Designing a nanobody against the small subunit of molybdopterin converting factor

Target, from Actinomycetes: MAEPGPVSGPRVVVVTLRYYAAARAAAGVDSEKVELPAPATVADALAVGVHRHGDVLERVLRRCSYLLGEVAVHTAATAVTDGDAIDVLPPFAGG

Starting nanobody: DVQLQASGGGSVQAGGSLRLSCVASQNVEDLLSVGWYRQVPGSQRERVALILGPLIKYAGSVEGRFTISRDNAKNSIYLQMNNLKPEDSAVYYCRADQGGSYWGQGTQVTVSS

Predicted complex (target, then binder):
């Protein structure tokens, strides 16, 4: 099967945001997919979440930690690739 | 921890301009979000402007007059405030988020009519 050149225009990556505890309550959904133009970062994905769900989610995100796959995210500039999942983990959420 | 140092406040006549600056102790490009808030005595802090990735948001009362920006080379966040009004008088705080929220010391802005 020949691989034709990429379709004209920017690449798109699809990542999944998974919301837990207070973040789930703020987003109103357990998870969602976001499309991002490549190259993309964790911050880019979270910005889509804030755009969709508003200031309540933005406030919760300030106190969250994040996993990309099973790896802790130490900087918001961490790159994401197509098919990645980001876990949005509020601190001390009900033990 | 992120240390933030805000500056640029002062007194100005209505219609004037000021530029606030906030220097961060870490690379600003590594932060989840950065923003400016303001507070008048007796009120809660109000978000004025936010950068989160490609998302930029402004309070409705300042949209079109204020511009938030960042300069990654200088580890700095700015708030350009144009066409200032007396109701913009407040203490302005910069804020950053990276696994927690960090606040700068306030800088007073006073706009006289």
């Amino acid at each position: 099967m020949a691989e034709p050149g990429p379709v004209s225009g920017p690449r798109v990556v699809v990542v999944t945001l998974r919301y837990y505890a207070a973040a789930r309550a703020a987003a109103g959904v357990d998870s969602e997919k976001v499309e991002l133009p490549a190259p993309a970062t964790v911050a880019d994905a979270l910005a889509v979440g804030v755009h969709r769900h508003g200031d309540v989610l933005e406030r919760v995100l300030r106190r969250c930690s994040y996993l990309l796959g099973e790896v802790a995210v130490h900087t918001a500039a961490t790159a994401v690739t197509d098919g990645d999942a980001i876990d949005v983990l509020p601190p001390f959420a009900g033990g | 921890d992120v240390q933030l140092q805000a500056s640029g406040g002062g007194s100005v006549q209505a219609g004037g301009s000021l530029r606030l600056s906030c220097v961060a102790s870490q690379n600003v490009e590594d932060l989840l979000s950065v923003g400016w808030y303001r507070q008048v005595p007796g009120s809660q802090r109000e978000r004025v402007a936010l950068i989160l990735g490609p998302l930029i948001k402004y309070a409705g009362s300042v949209e079109g007059r204020f511009t938030i920006s960042r300069d990654n080379a200088k580890n700095s966040i700015y708030l350009q405030m144009n066409n200032l009004k007396p109701e913009d008088s407040a203490v302005y705080y910069c804020r950053a988020d990276q696994g927690g929220s960090y606040w700068g010391q306030g800088t007073q802005v006073t706009v006289s009519s």

The site on this subunit is largely helical. It offers a nonpolar patch (A43, L46, A47, V50, L61 and the strand residue Y66), a charged stretch (D55, E58, R62) and a loop running from V73 to A77. The starting nanobody meets it with all three binding loops, CDR1 to CDR3, and with framework residues Y37 and R47. Numbering runs sequentially along each chain and follows no antibody scheme.

Every structure and binding effect here is computed, not measured. Each variant makes one replacement in the running best, initially the starting nanobody, and is compared with it.

What does Q98A in CDR3 do? It is predicted to be harmful. The glutamine hydrogen bonds to the backbone of target H74, which an alanine side chain cannot do. That loss may be the cause, but the variant's position on the target is too uncertain to tell.

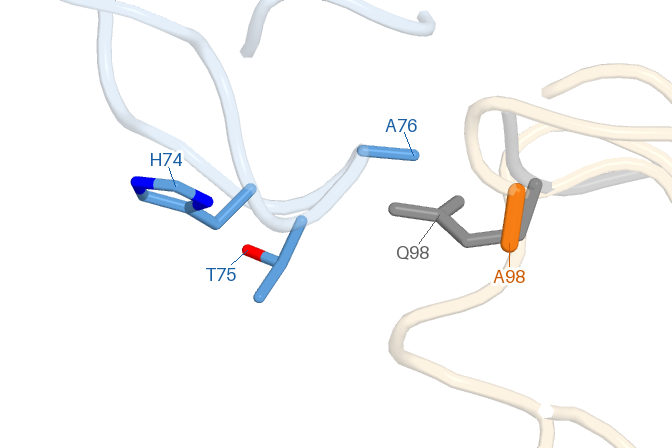
Q98A beside target H74, T75 and A76, with the old side chain gray, the new one orange and target residues blue. Only one of the repeated predictions is pictured each time, with dashes for its possible hydrogen bonds; the discussion ignores those that don't recur across predictions.

How does L55N in CDR2 fare? Predicted binding is weaker. The leucine rests against target V50, and with asparagine no reliable binding arrangement emerges. A polar amide is probably a poor partner for the nonpolar valine.

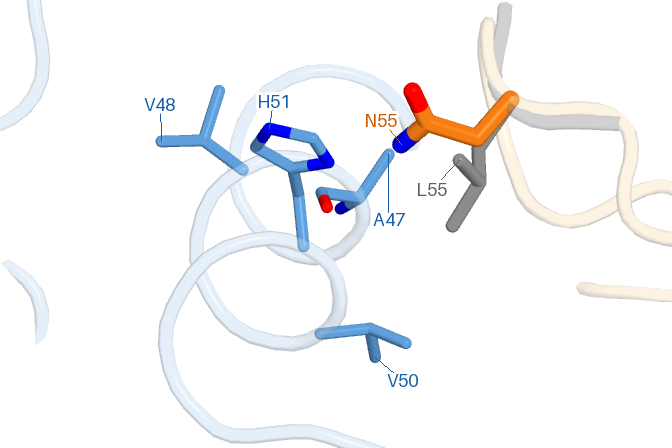
L55N, laid onto the earlier design's pose, with target A47, V48, V50 and H51.

What happens with G99R in CDR3? The predicted effect is negative. The glycine only grazes target R62 and C64, and the variant cannot be placed with confidence. Arginine may be too large here, or its charge may be unwelcome near R62.

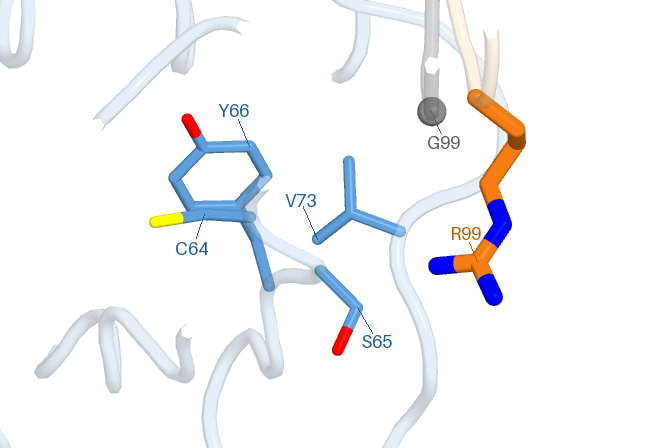
G99R with target C64, S65, Y66 and V73.

And G100D, one position along? Predicted affinity decreases. The glycine makes a hydrogen bond with target R62, backbone to backbone. Aspartate could in principle pair with that arginine, yet the modelled complex becomes uncertain. Perhaps the bond needs a loop shape that glycine adopts more easily.

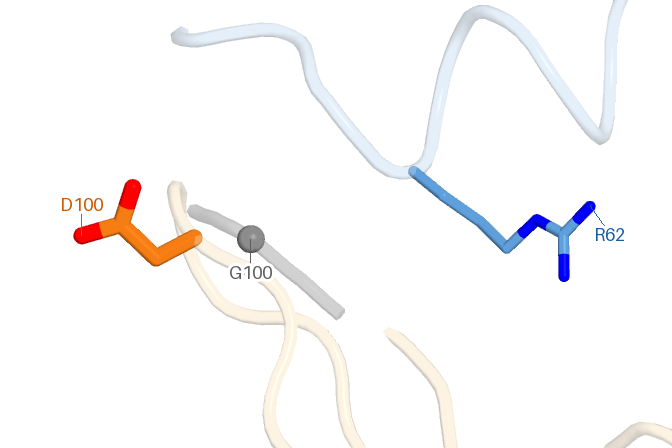
G100D with target R62.

What follows from I56T in CDR2? This replacement is predicted to be harmful. The isoleucine has no consistent contact with the target, so contacts do not explain the result, or why the variant lacks a dependable placement.

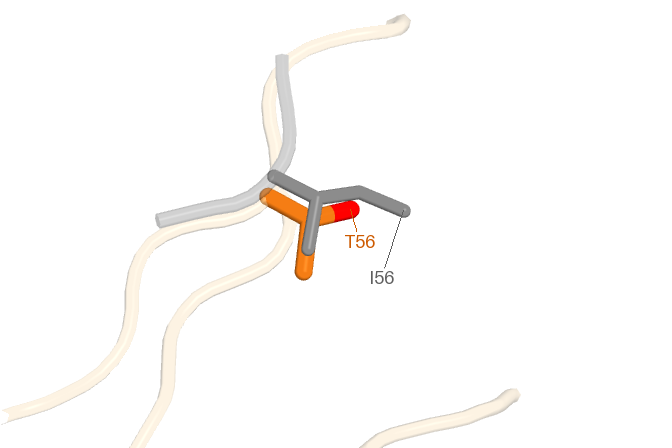
I56T, with no target residue close enough to be drawn.

How does P54S in CDR2 affect the design? Predicted binding is much stronger, and this variant becomes the running best. Proline lies against target D44 and A47, whereas serine makes a backbone hydrogen bond to D44. Proline has no backbone NH to donate, so freeing that group, and perhaps relaxing the loop, plausibly accounts for the gain.

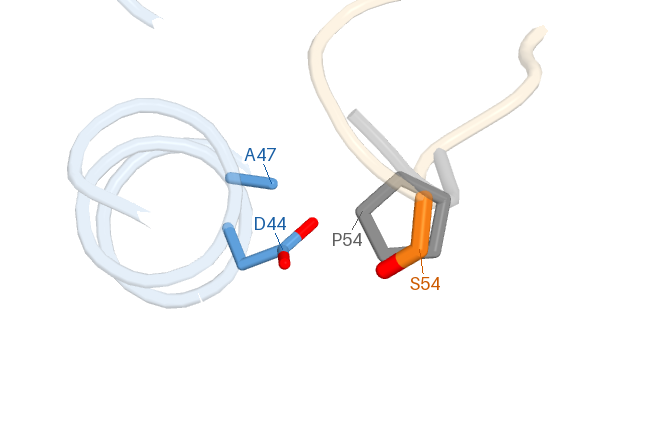
P54S with target D44 and A47.

With S54 in place, what does G53Y do? The predicted effect is strongly negative. The glycine sits just within reach of target A43 and D44, and with tyrosine there is no trustworthy model of the complex. The likely difficulty is too little room for a ring.

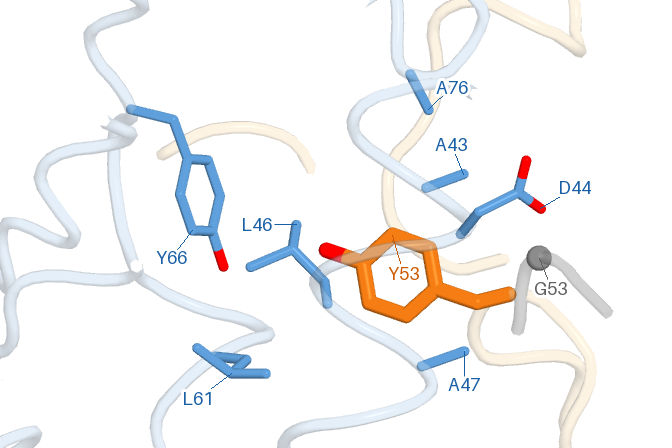
G53Y with target A43, D44, L46, A47, L61, Y66 and A76.

What about L52P in the same loop? Predicted affinity decreases sharply. The leucine nestles against target L46 and A47, while the proline variant finds no clear seat. Proline probably gives up that nonpolar contact and may also distort the backbone.

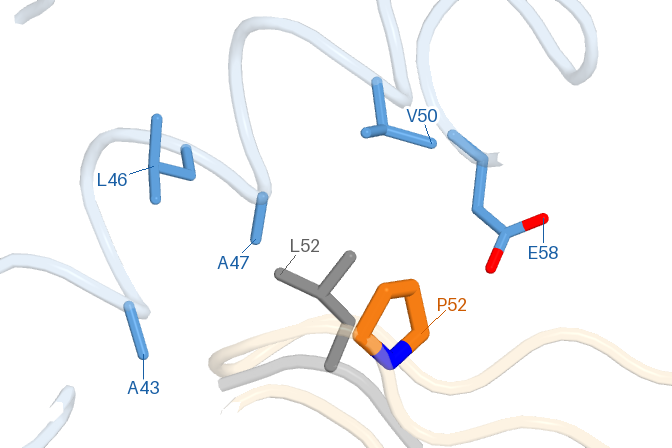
L52P, laid onto the earlier design's pose, with target A43, L46, A47, V50 and E58.

How does Q98L in CDR3 turn out? It is predicted to be helpful, and it joins P54S in the running best. In the P54S design, the glutamine only brushes target R62 and H74, and leucine does the same, so local contacts do not explain the gain. Elsewhere, nanobody L32 gains contact with target A43 and L46, which suggests a shift in how the nanobody sits.

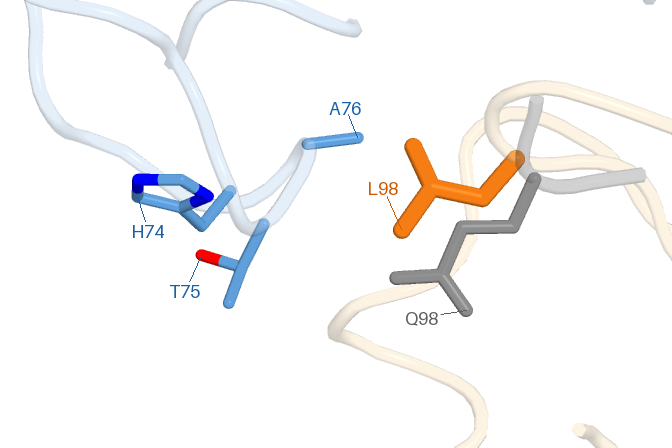
Q98L with target H74, T75 and A76.

What comes of V34M in CDR1? It is predicted to be harmless, with about the same result as the running best, and is not carried forward. Neither valine nor methionine engages the target consistently, which fits the lack of change.

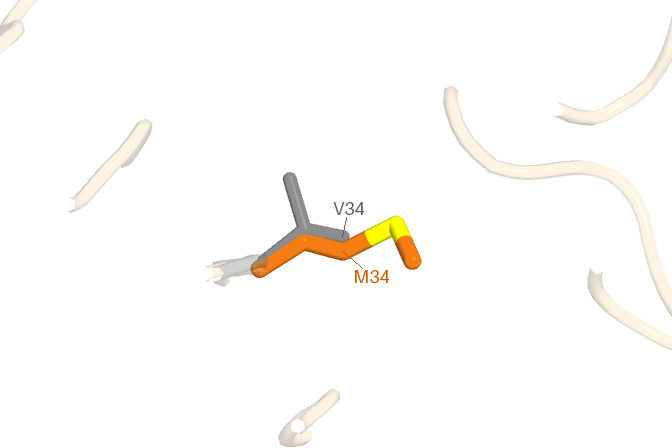
V34M, with no target residue near enough to be drawn.

What is the effect of K57N in CDR2? Predicted binding is weaker. The lysine forms a salt bridge with target D55, whereas the shorter, uncharged asparagine keeps no lasting contact. Losing the charge pair is the likely cost.

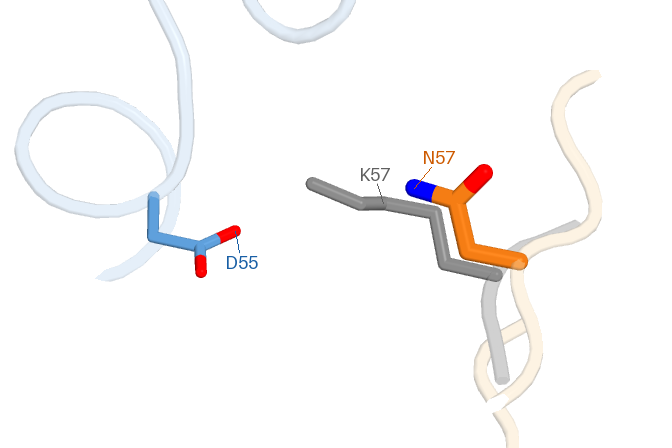
K57N with target D55.

How does S101W in CDR3 fare? It is predicted to be very harmful. The serine only skims target R62, and with tryptophan the nanobody's placement is in doubt. So bulky a side chain may crowd the interface or reshape the loop.

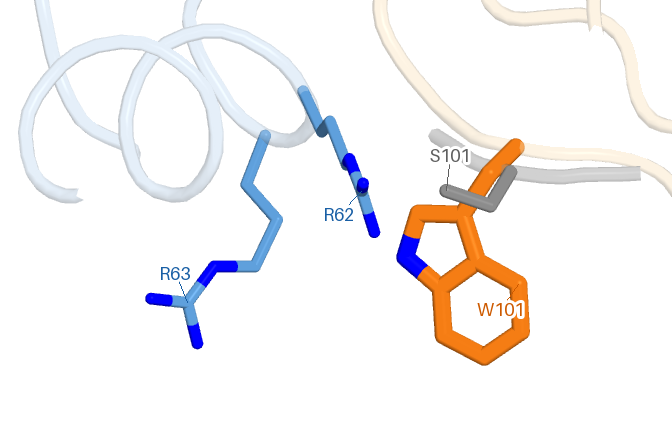
S101W with target R62 and R63.

What does D97L in CDR3 do? Predicted affinity decreases greatly. The aspartate lies against target R62 but also near the like charge of target E58. Leucine removes that possible repulsion, yet yields no convincing complex, so simply taking away the charge appears not to be enough.

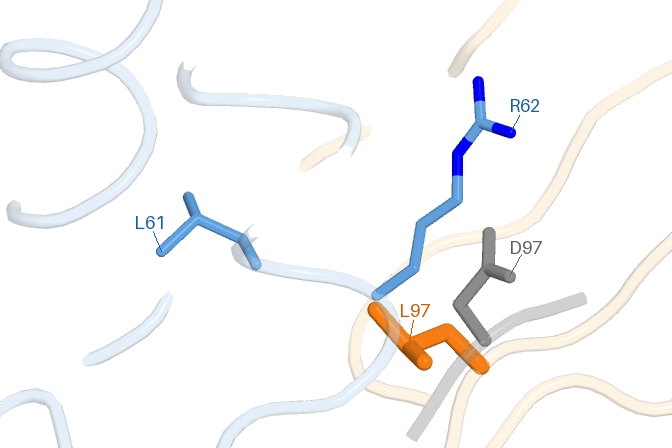
D97L with target L61 and R62.

What does D97Y do at the same position? Predicted affinity increases, and the running best now carries P54S, Q98L and D97Y. Tyrosine keeps the contact with target R62, reaches L61 and hydrogen bonds to E58. Its ring and hydroxyl seem to suit this mixed surface, offering a reach and a polar bond that leucine cannot.

The wider interface adjusts too. Nanobody L98 now leans on target Y66, H74 and T75. Meanwhile nanobody L32 leaves target L61, S54 loses its bond to target D44, and R95 loses its salt bridge with target E58. The predicted gain is the net result of these exchanges.

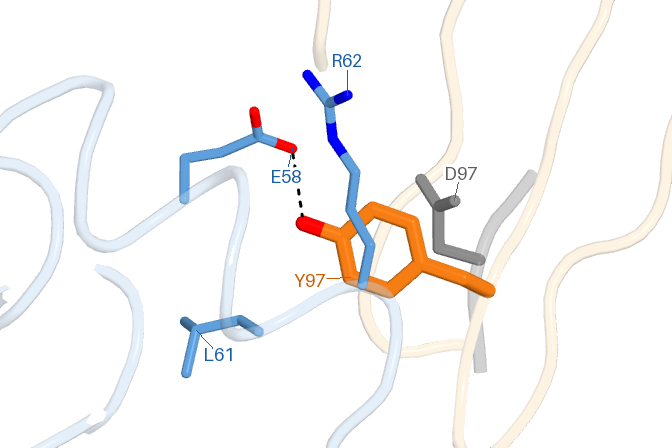
D97Y with target E58, L61 and R62.

What happens with L52T in CDR2? The predicted effect is strongly negative. Leucine covers target L46 and A47, and the variant with the shorter, more polar threonine cannot be positioned reliably. Since proline also fares badly here, the common cause is probably the loss of leucine's nonpolar reach.

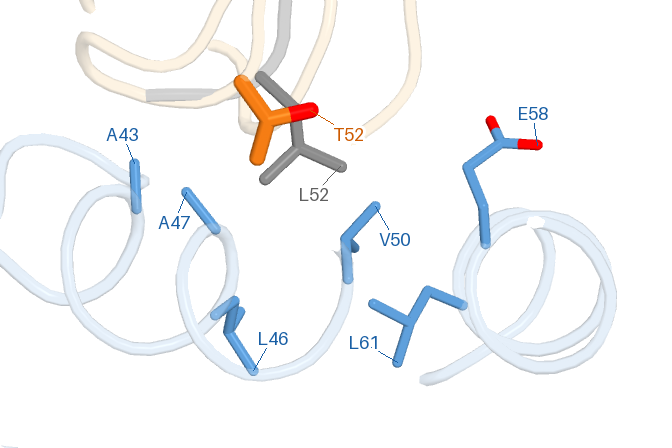
L52T with target A43, L46, A47, V50, E58 and L61.

How does L50R in CDR2 turn out? Predicted binding is much weaker. Leucine rests on target E58, and arginine forms a salt bridge with it, but the neighbors shift. Nanobody L52 trades target L46 for V50 and E58, nanobody L55 moves from target V50 to A47, and Y97 loses target L61. The disturbed nonpolar packing apparently outweighs the new charge pair.

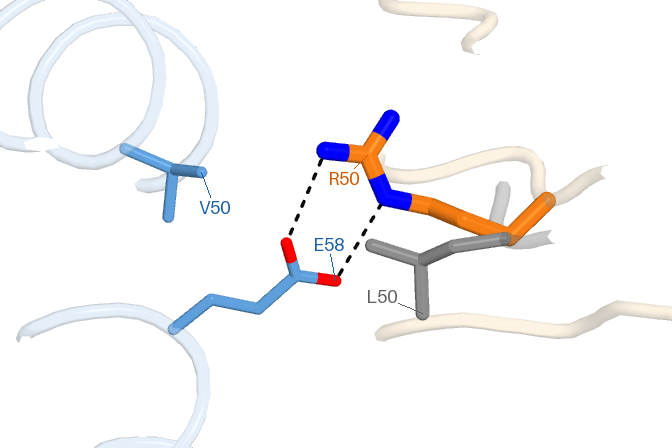
L50R with target V50 and E58.

The best design overall carries P54S, D97Y and Q98L. Its interface is modelled with confidence, and its predicted binding is much stronger than that of the starting nanobody.

Final nanobody: DVQLQASGGGSVQAGGSLRLSCVASQNVEDLLSVGWYRQVPGSQRERVALILGSLIKYAGSVEGRFTISRDNAKNSIYLQMNNLKPEDSAVYYCRAYLGGSYWGQGTQVTVSS

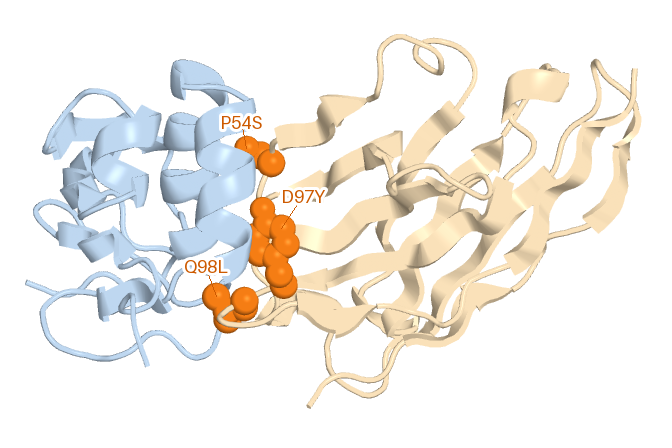
The whole final complex, with the target pale blue, the nanobody pale orange and the side chains from P54S, D97Y and Q98L as orange spheres.

The predictions favor a binder that covers the target's nonpolar patch with leucines: L52 on L46 and A47, and L55 on V50. Nanobody L32, never varied here, adds contact with target A43, L46, Y66 and A76. In CDR3 they favor tyrosine at 97, bridging target E58, L61 and R62, and leucine at 98, against target Y66, H74 and T75. Serine is preferred to proline at 54, although its hydrogen bond does not persist in the final design.

Along the charged stretch, the predictions favor a positive side chain at 57, facing target D55. Among other untested positions, nanobody R47 pairs with target D55 and E58, Y37 hydrogen bonds to target R62, and D30 holds the backbone of target A76. The changes to avoid, on these predictions, are shorter or more polar side chains at 52 and 55, added bulk or charge at G53, G99, G100 and S101, leucine at 97, alanine at 98, and an arginine at 50 that gains a salt bridge at the expense of nearby packing.